# Fitting a nanobody to the abasic site processing protein

A surface that mixes oily and charged groups poses a chemical problem: a binder must cover the nonpolar patches without cutting polar atoms off from water and leaving them unpartnered. This site on the abasic site processing protein is such a surface, with leucines and aromatic rings among arginines and glutamates, spread over helix, strand and loop. All structures and binding effects here come from computer models, and none is an experimental finding.

Target sequence: MCASYGLDPRFTDAELLAAADDAVLEGLRVWAEENAGETVRPTGKNLRNLNPIVVQPETAPTLEPAWWGFLVNGEPAKFPSINTRSERLQDRPGGAKTRAIVPATSWYEMQKPSRQWNEFIVDDGALFGMAAVTQRGRTTDGAWFTCYSIVMRPAPAHLVELHDRMPLLIPPSLSRDWLTAPATREIIDEAVIASDEMAARVQARPRP

Starting nanobody: EVQLVESGGGLVQAGGSLRLSCVASGIIPDNALLAWYRQPPGNERDWVATIKGSFKLYADSVKGRFTVSRDNAKNTLYLQMNSLEPEDTATYYCWDVNDDIWGQGTLVTVSS

Predicted structure:
């Protein structure tokens, strides 16, 4: 289960996030600087964050503030809703009716049984996109949020000893379709296949 | 106990401008996550703008017309609203997202 990721404001390579124009990239860098390089964690009762995600409601991608994890009756779900399995979306594509790309420079997973935390990066720390599904949530006070859940896929052979799941990484070539195409089995299958190219470029290292 | 108080609402003709203020009764961190929301009559409360230090985001419906800003020395959050349209008629609320504190709201009415 991915329960934390990083957005380092010093990223220099943003080619892997093709959906992001200069305004989106500048917004991400400013947000990451204001976040002081802190690890992004799920939103909850004790950590009230809205994180930037990339969406495309009209003709151009834009940033939206979003809650990591789904709400049930105005409260965080009892079960973890911060991740969604790609296999579930393949079986029921309606779960991906609305989608986003979560920008990151790293994610973190704990290896079992050692309990060693590892940092995962792409191309020596490039900015990349993780697939997400979204839904609308509302607090009991009536504020509307976009909520997101990171799509997870089976890890490839070179990563599976560290953790058996990884974020579904959206390559530049699929970014527009991931954000805008109708929710079908085909778009999910294409995303899983396309993510293999990205997964092959993932590096892991012990987290300090 | 921090309280947020909005002010600056009122009646304005379309094309006009208003500046809303949200004053905090206590210390709010300089990098706190703050937002403006609005509730049109008979409708739900919708997001308008978010600010965290120098990071600012706007809803598509207000982009280019509204500007969020903050004066940390005065513990005050601002919303400058230009080129107002009748569709901007709403009660406007400020929100400290991190501490989950809302103001009472200030009514803006834009007449045609």
């Amino acid at each position: 289960m991915c329960a934390s990721y990083g957005l380092d404001p010093r990223f220099t390579d943003a080619e892997l996030l093709a959906a992001a124009d200069d305004a989106v990239l500048e917004g991400l860098r400013v947000w990451a600087e204001e976040n002081a390089g802190e690890t992004v964690r799920p939103t909850g009762k004790n950590l009230r964050n809205l994180n930037p995600i990339v969406v495309q409601p009209e003709t151009a991608p834009t940033l939206e503030p979003a809650w990591w994890g789904f709400l049930v009756n105005g409260e965080p779900a009892k079960f973890p809703s911060i991740n969604t399995r790609s296999e579930r979306l393949q079986d029921r594509p309606g779960g991906a009716k609305t989608r986003a790309i979560v920008p990151a420079t790293s994610w973190y997973e704990m290896q079992k049984p050692s309990r060693q935390w590892n940092e995962f990066i792409v191309d020596d720390g490039a900015l990349f996109g993780m697939a997400a599904v979204t839904q609308r949530g509302r607090t009991t006070d009536g504020a509307w949020f976009t909520c997101y859940s990171i799509v997870m896929r089976p890890a490839p052979a070179h990563l599976v000893e560290l953790h058996d799941r990884m974020p579904l990484l959206i390559p530049p070539s699929l970014s527009r379709d991931w954000l805008t195409a109708p929710a079908t089995r085909e778009i999910i299958d294409e995303a899983v296949i396309a993510s293999d190219e990205m997964a092959a470029r993932v590096q892991a290292r012990p987290r300090p | 106990e921090v309280q947020l108080v909005e002010s600056g609402g009122g009646l304005v003709q379309a094309g006009g401008s208003l500046r809303l203020s949200c004053v905090a009764s206590g210390i709010i961190p300089d990098n706190a996550l703050l937002a403006w929301y609005r509730q049109p009559p008979g409708n739900e409360r919708d997001w308008v703008a978010t600010i965290k230090g120098s990071f600012k985001l706007y809803a598509d419906s207000v982009k280019g017309r509204f500007t969020v800003s903050r004066d940390n020395a005065k513990n005050t959050l601002y919303l400058q609203m230009n080129s107002l349209e009748p569709e901007d008629t709403a009660t406007y609320y400020c929100w400290d997202v991190n501490d989950d504190i809302w103001g009472q709201g200030t009514l803006v009415t834009v007449s045609s």

Residues are numbered sequentially along each chain, without an antibody numbering scheme. Every substitution is in the nanobody, and the residues it touches belong to the target. Each mutant is built on and compared with the reference, the best design so far, which is initially the starting nanobody.

1. What happens when Leu33 goes to Trp and Lys52 to Asn? Leu33, in CDR1, rests against target Asn49 and Leu50, while Lys52, in CDR2, lies against Glu34. The pair is predicted to destabilize the complex severely. The model cannot place this mutant reliably, so its contacts are unknown. The indole may be too bulky, or the shorter, neutral Asn may be a poor neighbor for Glu34.

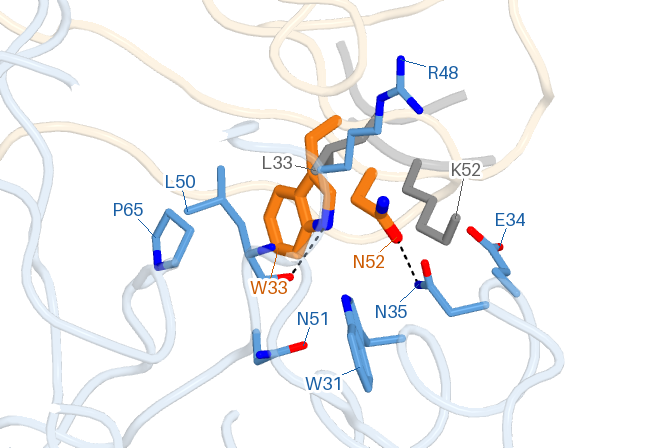
Leu33 to Trp and Lys52 to Asn near target Glu34 and Leu50, with old side chains gray, new ones orange and target residues blue. Dashes in these pictures mark polar contacts in a single prediction; only those that persist from model to model count as bonds in the text.

2. How does CDR2 respond to Ser54 to Asp with Phe55 to Tyr? Ser54 hydrogen bonds to target Glu34 through both backbone and side chain, and Phe55 sits against helical Gly27, Val30 and Trp31. The result is a predicted loss, with no dependable binding geometry. Asp could repel Glu34, and Tyr brings a hydroxyl to a largely nonpolar patch; either could be responsible.

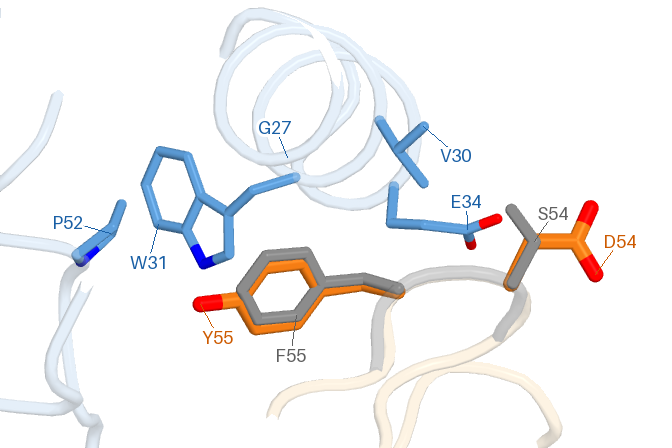
Ser54 to Asp and Phe55 to Tyr beside target Gly27, Val30, Trp31 and Glu34.

3. What about Phe55 to Asp together with Asp100 to Glu? Phe55 covers that helical patch, and Asp100, in CDR3, forms a salt bridge with target Arg48 while lying near the like charge of Asp141. This mutant is computed to be highly unfavorable, and its position on the target is uncertain. Trading a ring for a carboxylate on a nonpolar surface looks the harsher change, though the two are not separated here.

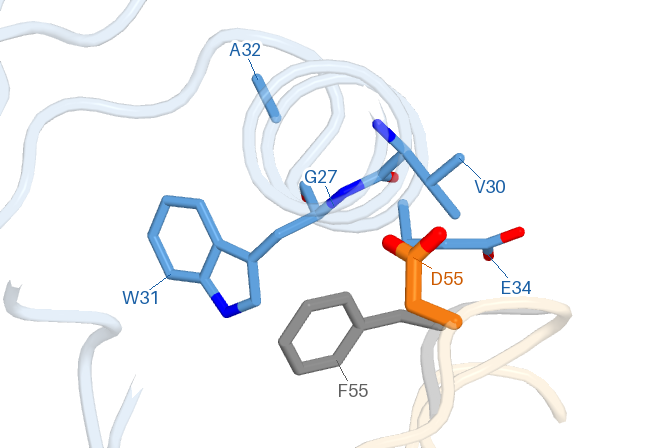
Phe55 to Asp, overlaid on the reference structure, with target Gly27, Val30 and Trp31.

4. What does Leu33 to Phe do by itself? The leucine contacts target Asn49 and Leu50. The mutant is inferior by the score, and no trustworthy arrangement of the two proteins emerges. Since both side chains are hydrophobic, shape is the likelier issue: a broad, rigid ring may not fit where a branched chain does.

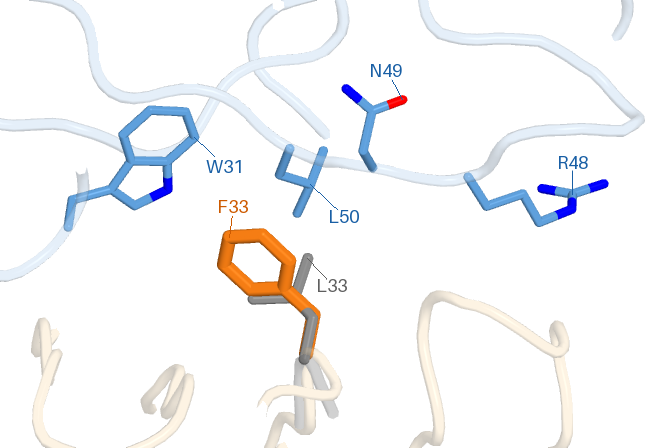
Leu33 to Phe next to target Asn49 and Leu50.

5. How do Ser54 to Lys and Trp95 to Tyr fare together? Ser54 hydrogen bonds to target Glu34, and Trp95, in CDR3, leans on Phe145. They are predicted to stabilize the complex, and this mutant becomes the reference. Tyr95 keeps the Phe145 contact and adds a hydrogen bond to Arg48. Lys54 retains only the backbone bond to Glu34, and the binder's Tyr37 loses touch with Ala143. The new hydrogen bond may help, as may a positive charge near Glu34, but neither substitution can be credited alone.

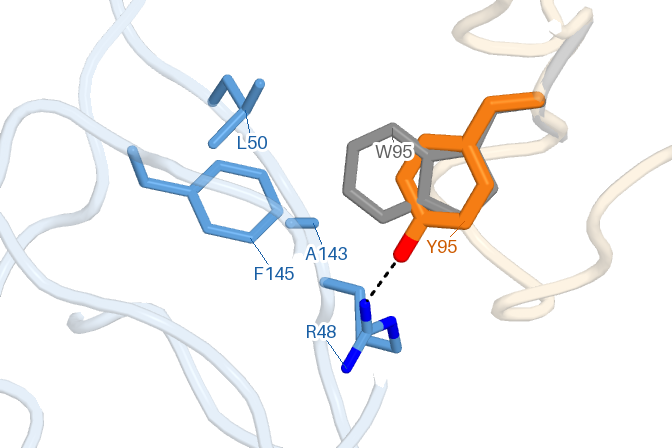
Trp95 to Tyr with target Arg48 and Phe145.

6. What follows from Gly53 to Arg plus Phe55 to Tyr? Gly53 only grazes target Glu34, while Phe55 lies on Gly27, Val30 and Trp31. A large predicted loss follows, and the model settles on no clear placement. Glycine permits backbone angles that other residues resist, so replacing it may distort CDR2. The Tyr hydroxyl is again a suspect.

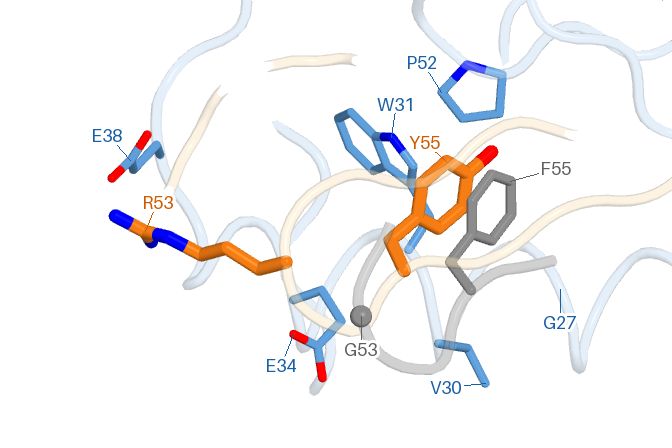
Gly53 to Arg and Phe55 to Tyr near target Val30, Trp31 and Glu34.

7. What is the effect of Val97 to Asp? This CDR3 valine touches target Leu50 and makes a backbone hydrogen bond with Arg48. The substitution is predicted to destabilize the complex sharply, leaving its geometry unresolved. Although Arg48 offers an opposite charge nearby, a carboxylate pressed against Leu50 would probably pay heavily for shedding its water.

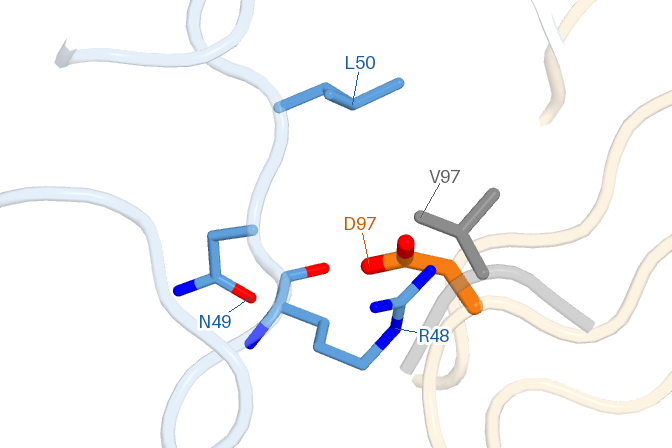
Val97 to Asp, overlaid on the reference structure, with target Arg48, Asn49 and Leu50.

8. How does CDR1 take Ile28 to Leu with Leu33 to Gln? Ile28 has no consistent target contact, whereas Leu33 meets Asn49 and Leu50. The combination is computed to be favorable and is carried forward as the reference. Gln33 still lies against Leu50 and now hydrogen bonds to its backbone. Elsewhere, the binder's Asn31 gains a hydrogen bond to the Glu34 backbone and Lys52 reaches Asn35, while Tyr95 and Val97 lose their hydrogen bonds to Arg48. A slender chain with a polar tip plausibly suits this spot better than the rings tried earlier. Leu28 still makes no steady contact, but could contribute by shaping the loop.

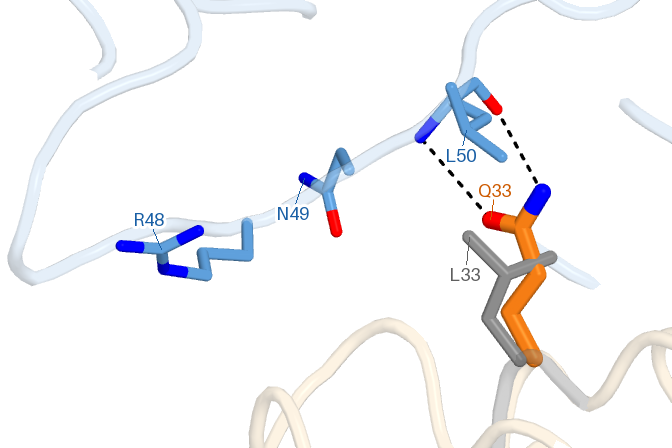
Leu33 to Gln beside target Asn49 and Leu50.

9. What does reversing a charge, Asp100 to Arg, do? Asp100 lies against target Arg48 and forms a salt bridge with it. The reversal brings a predicted loss. Arg100 leaves Arg48 and pairs with Glu75 instead, and the binder's Arg45 loses its contact with Ala143. The new salt bridge apparently does not make up for the contacts given up.

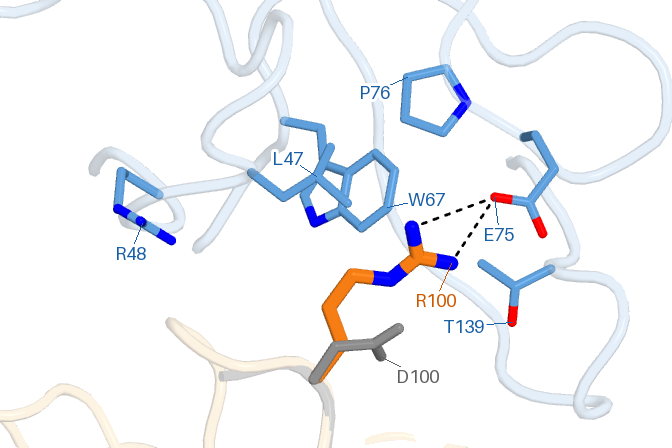
Arg replacing Asp100, with target Arg48 and Glu75.

10. And Asp100 to Glu, which keeps the charge? The starting point is the same close pairing of Asp100 with target Arg48. This mutant is inferior to the reference by the score. Glu100 preserves both the packing and the salt bridge, so the contacts do not explain the difference. A longer, more flexible chain may cost more to hold in place.

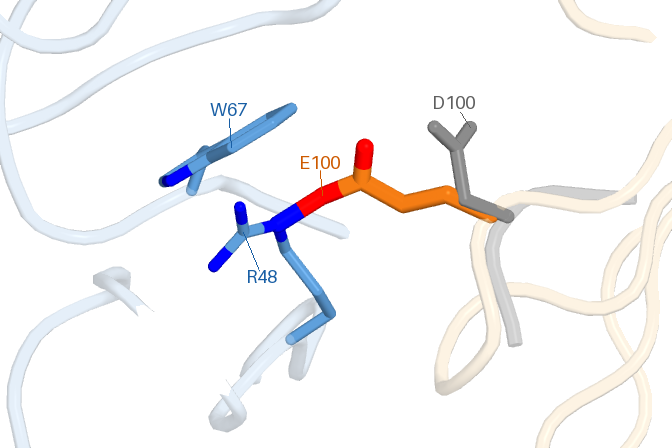
Asp100 to Glu with target Arg48 and Trp67.

11. What comes of Gly53 to Glu alongside Phe55 to Tyr? Gly53 sits at the edge of target Glu34, and Phe55 covers the neighboring helical patch. The pair is computed to be strongly unfavorable, with no reliable model of the complex. Both charges have now fared badly at position 53, which suggests a problem beyond electrostatics. Both came with Tyr55, however, so the need for glycine remains unproven.

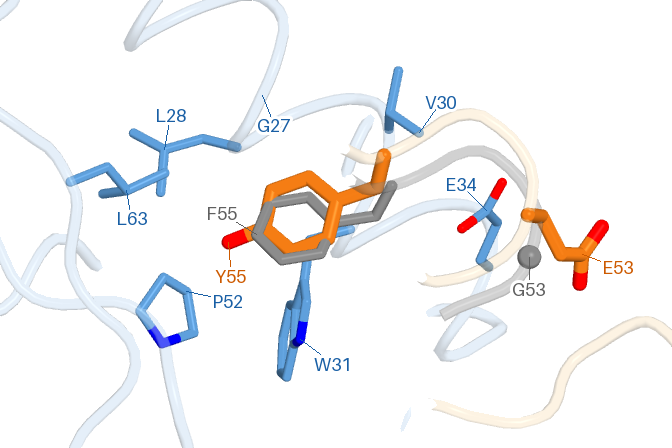
Gly53 to Glu and Phe55 to Tyr near target Gly27, Trp31 and Glu34.

12. How does a neutral ring behave in Asp100 to Tyr? Asp100 offers target Arg48 both close contact and an opposite charge. The mutant is about level by the score, and the reference keeps Asp. Tyr100 lies against Arg48 without a salt bridge, perhaps compensating with its broad aromatic face. Taken with the Arg and Glu results, this suggests that fit against Arg48 matters more than charge pairing alone.

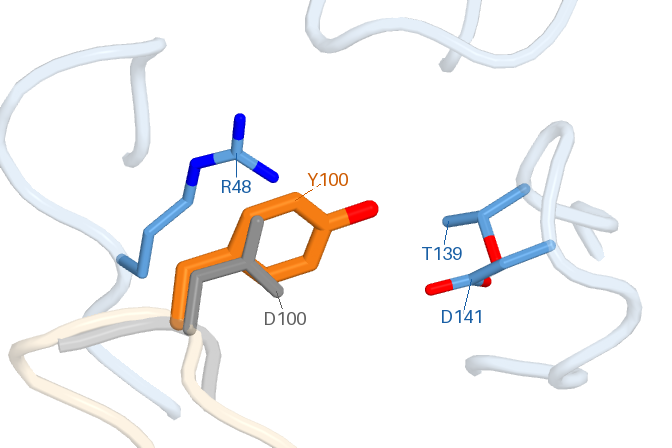
Asp100 to Tyr among target Arg48, Thr139 and Asp141.

13. What do Lys54 to Asn and Leu57 to Arg do in CDR2? Lys54 makes a backbone hydrogen bond with target Glu34, and Leu57 rests on Leu63, Glu64 and Pro65. Together they give a steep predicted loss, and the nanobody's placement becomes uncertain. Asn could in principle keep a backbone bond, so suspicion falls more on Arg, whose charged head may be crowded against Leu63 and Pro65. Losing the lysine's charge could also matter.

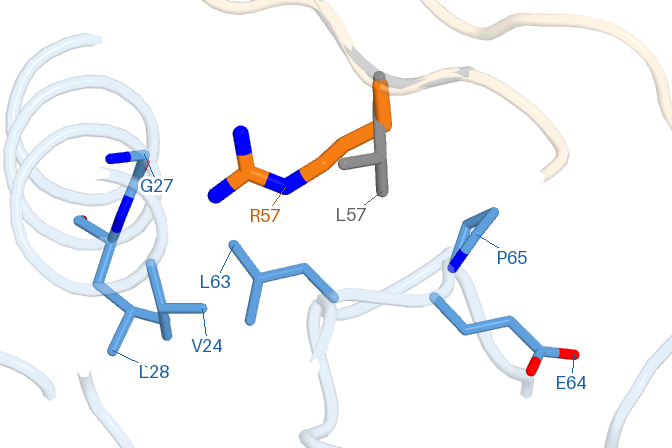
Leu57 to Arg, overlaid on the reference structure, with target Leu63, Glu64 and Pro65.

14. What about Phe55 to Gln on its own? The phenyl ring contacts target Gly27, Val30 and Trp31. This single substitution is predicted to destabilize the complex greatly, and no convincing bound structure results. Here the effect belongs to position 55 alone. Glycine in a helix leaves a shallow hollow that a flat ring can fill, and a flexible, polar amide is probably a poor replacement.

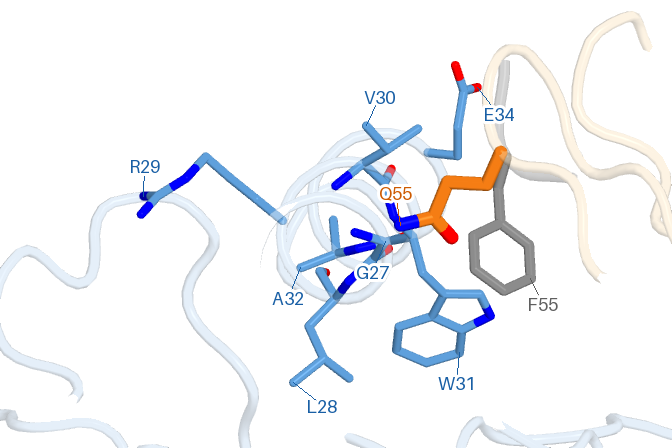
Phe55 to Gln, overlaid on the reference structure, with target Gly27, Val30 and Trp31.

15. How do two aromatic substitutions, Phe55 to Tyr and Leu57 to Phe, work out? Phe55 lies on the target helix and Leu57 on the strand at Leu63, Glu64 and Pro65. The mutant is far inferior by the score, and its contacts cannot be assigned with confidence. Both side chains grow and may overfill the space. Every mutant containing Tyr55 has lost ground, though always with a second substitution present.

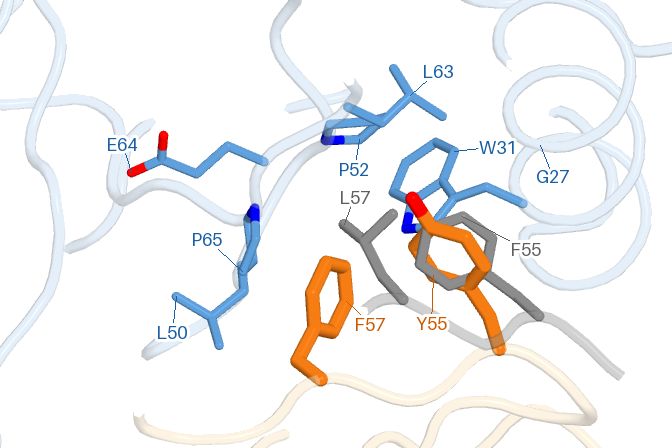
Phe55 to Tyr and Leu57 to Phe with target Trp31, Leu63, Glu64 and Pro65.

16. What does Thr50 to Ile change? This CDR2 threonine makes only glancing contact with target Pro65. The outcome is a large predicted gain, and the mutant becomes the reference. Ile50 now sits firmly against Pro65, which the binder's Trp47 and Leu57 also touch. Isoleucine keeps threonine's branching but replaces its hydroxyl with an ethyl group, likely filling a gap in a hydrophobic cluster.

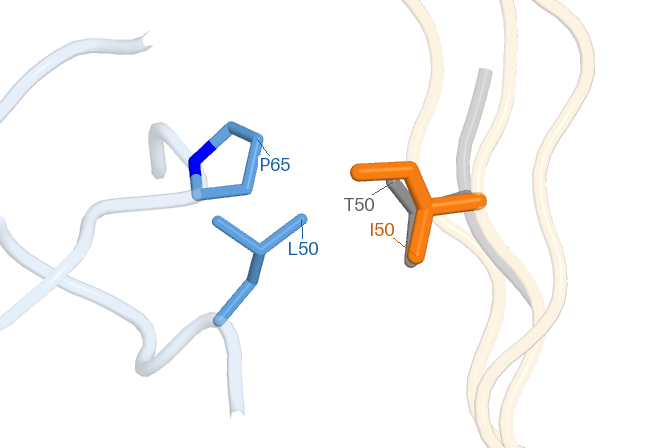
Thr50 to Ile with target Leu50 and Pro65.

17. What results from Phe55 to Asp combined with Asn98 to Gln? Phe55 covers target Gly27, Val30 and Trp31, while Asn98, in CDR3, hydrogen bonds to Asn49 and the backbone of Arg48. The pair is computed to be very unfavorable, with the binding mode left undefined. A longer amide might overshoot those partners, but losing Phe55 could be explanation enough, so little is learned about Gln98.

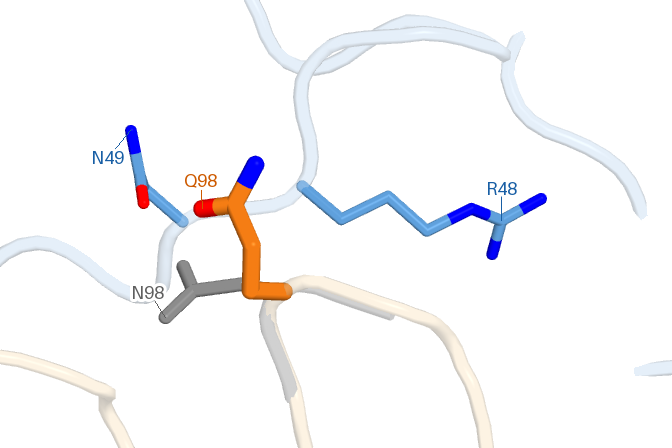
Asn98 to Gln, overlaid on the reference structure, with target Arg48 and Asn49.

The best design overall is mutant 16, which is far superior to the start by the score and has a confidently modelled interface. It carries Ile28 to Leu, Leu33 to Gln, Thr50 to Ile, Ser54 to Lys and Trp95 to Tyr.

Final nanobody: EVQLVESGGGLVQAGGSLRLSCVASGILPDNAQLAWYRQPPGNERDWVAIIKGKFKLYADSVKGRFTVSRDNAKNTLYLQMNSLEPEDTATYYCYDVNDDIWGQGTLVTVSS

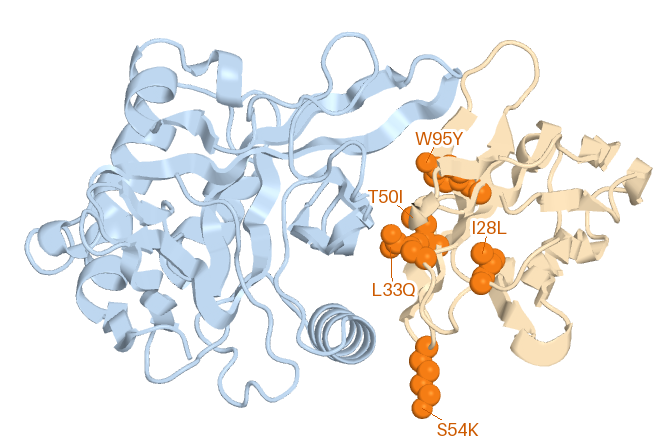
The whole final complex, with the target pale blue, the nanobody pale orange and side chains that differ from the start as orange spheres.

For this target, the predictions favor closely fitted hydrophobic side chains at three places: Phe55 on the helix at Gly27, Val30 and Trp31; Ile50, alongside Trp47 and Leu57, around Pro65; and Val97 against Leu50. Positions 55, 50 and 97 have the clearest support, since each was changed alone. The predictions also favor a slim, polar-tipped Gln33 at the Leu50 backbone, Tyr95 on Phe145 and Lys54 beside Glu34, although these arrived in paired substitutions. Against target Arg48, Asp and Tyr at position 100 do about equally well.

Polar contacts complete the modelled interface. The binder's Asn98 hydrogen bonds to Arg48 and Asn49, and its framework residues Glu44 and Asp46, never varied here, form salt bridges with Arg138 and Arg136.

The predictions argue against a polar replacement for Phe55, a carboxylate at 97, large rings at 33, and Arg or Glu at 100. More tentatively, they discourage Tyr at 55, charged replacements for Gly53, and Arg or Phe at 57.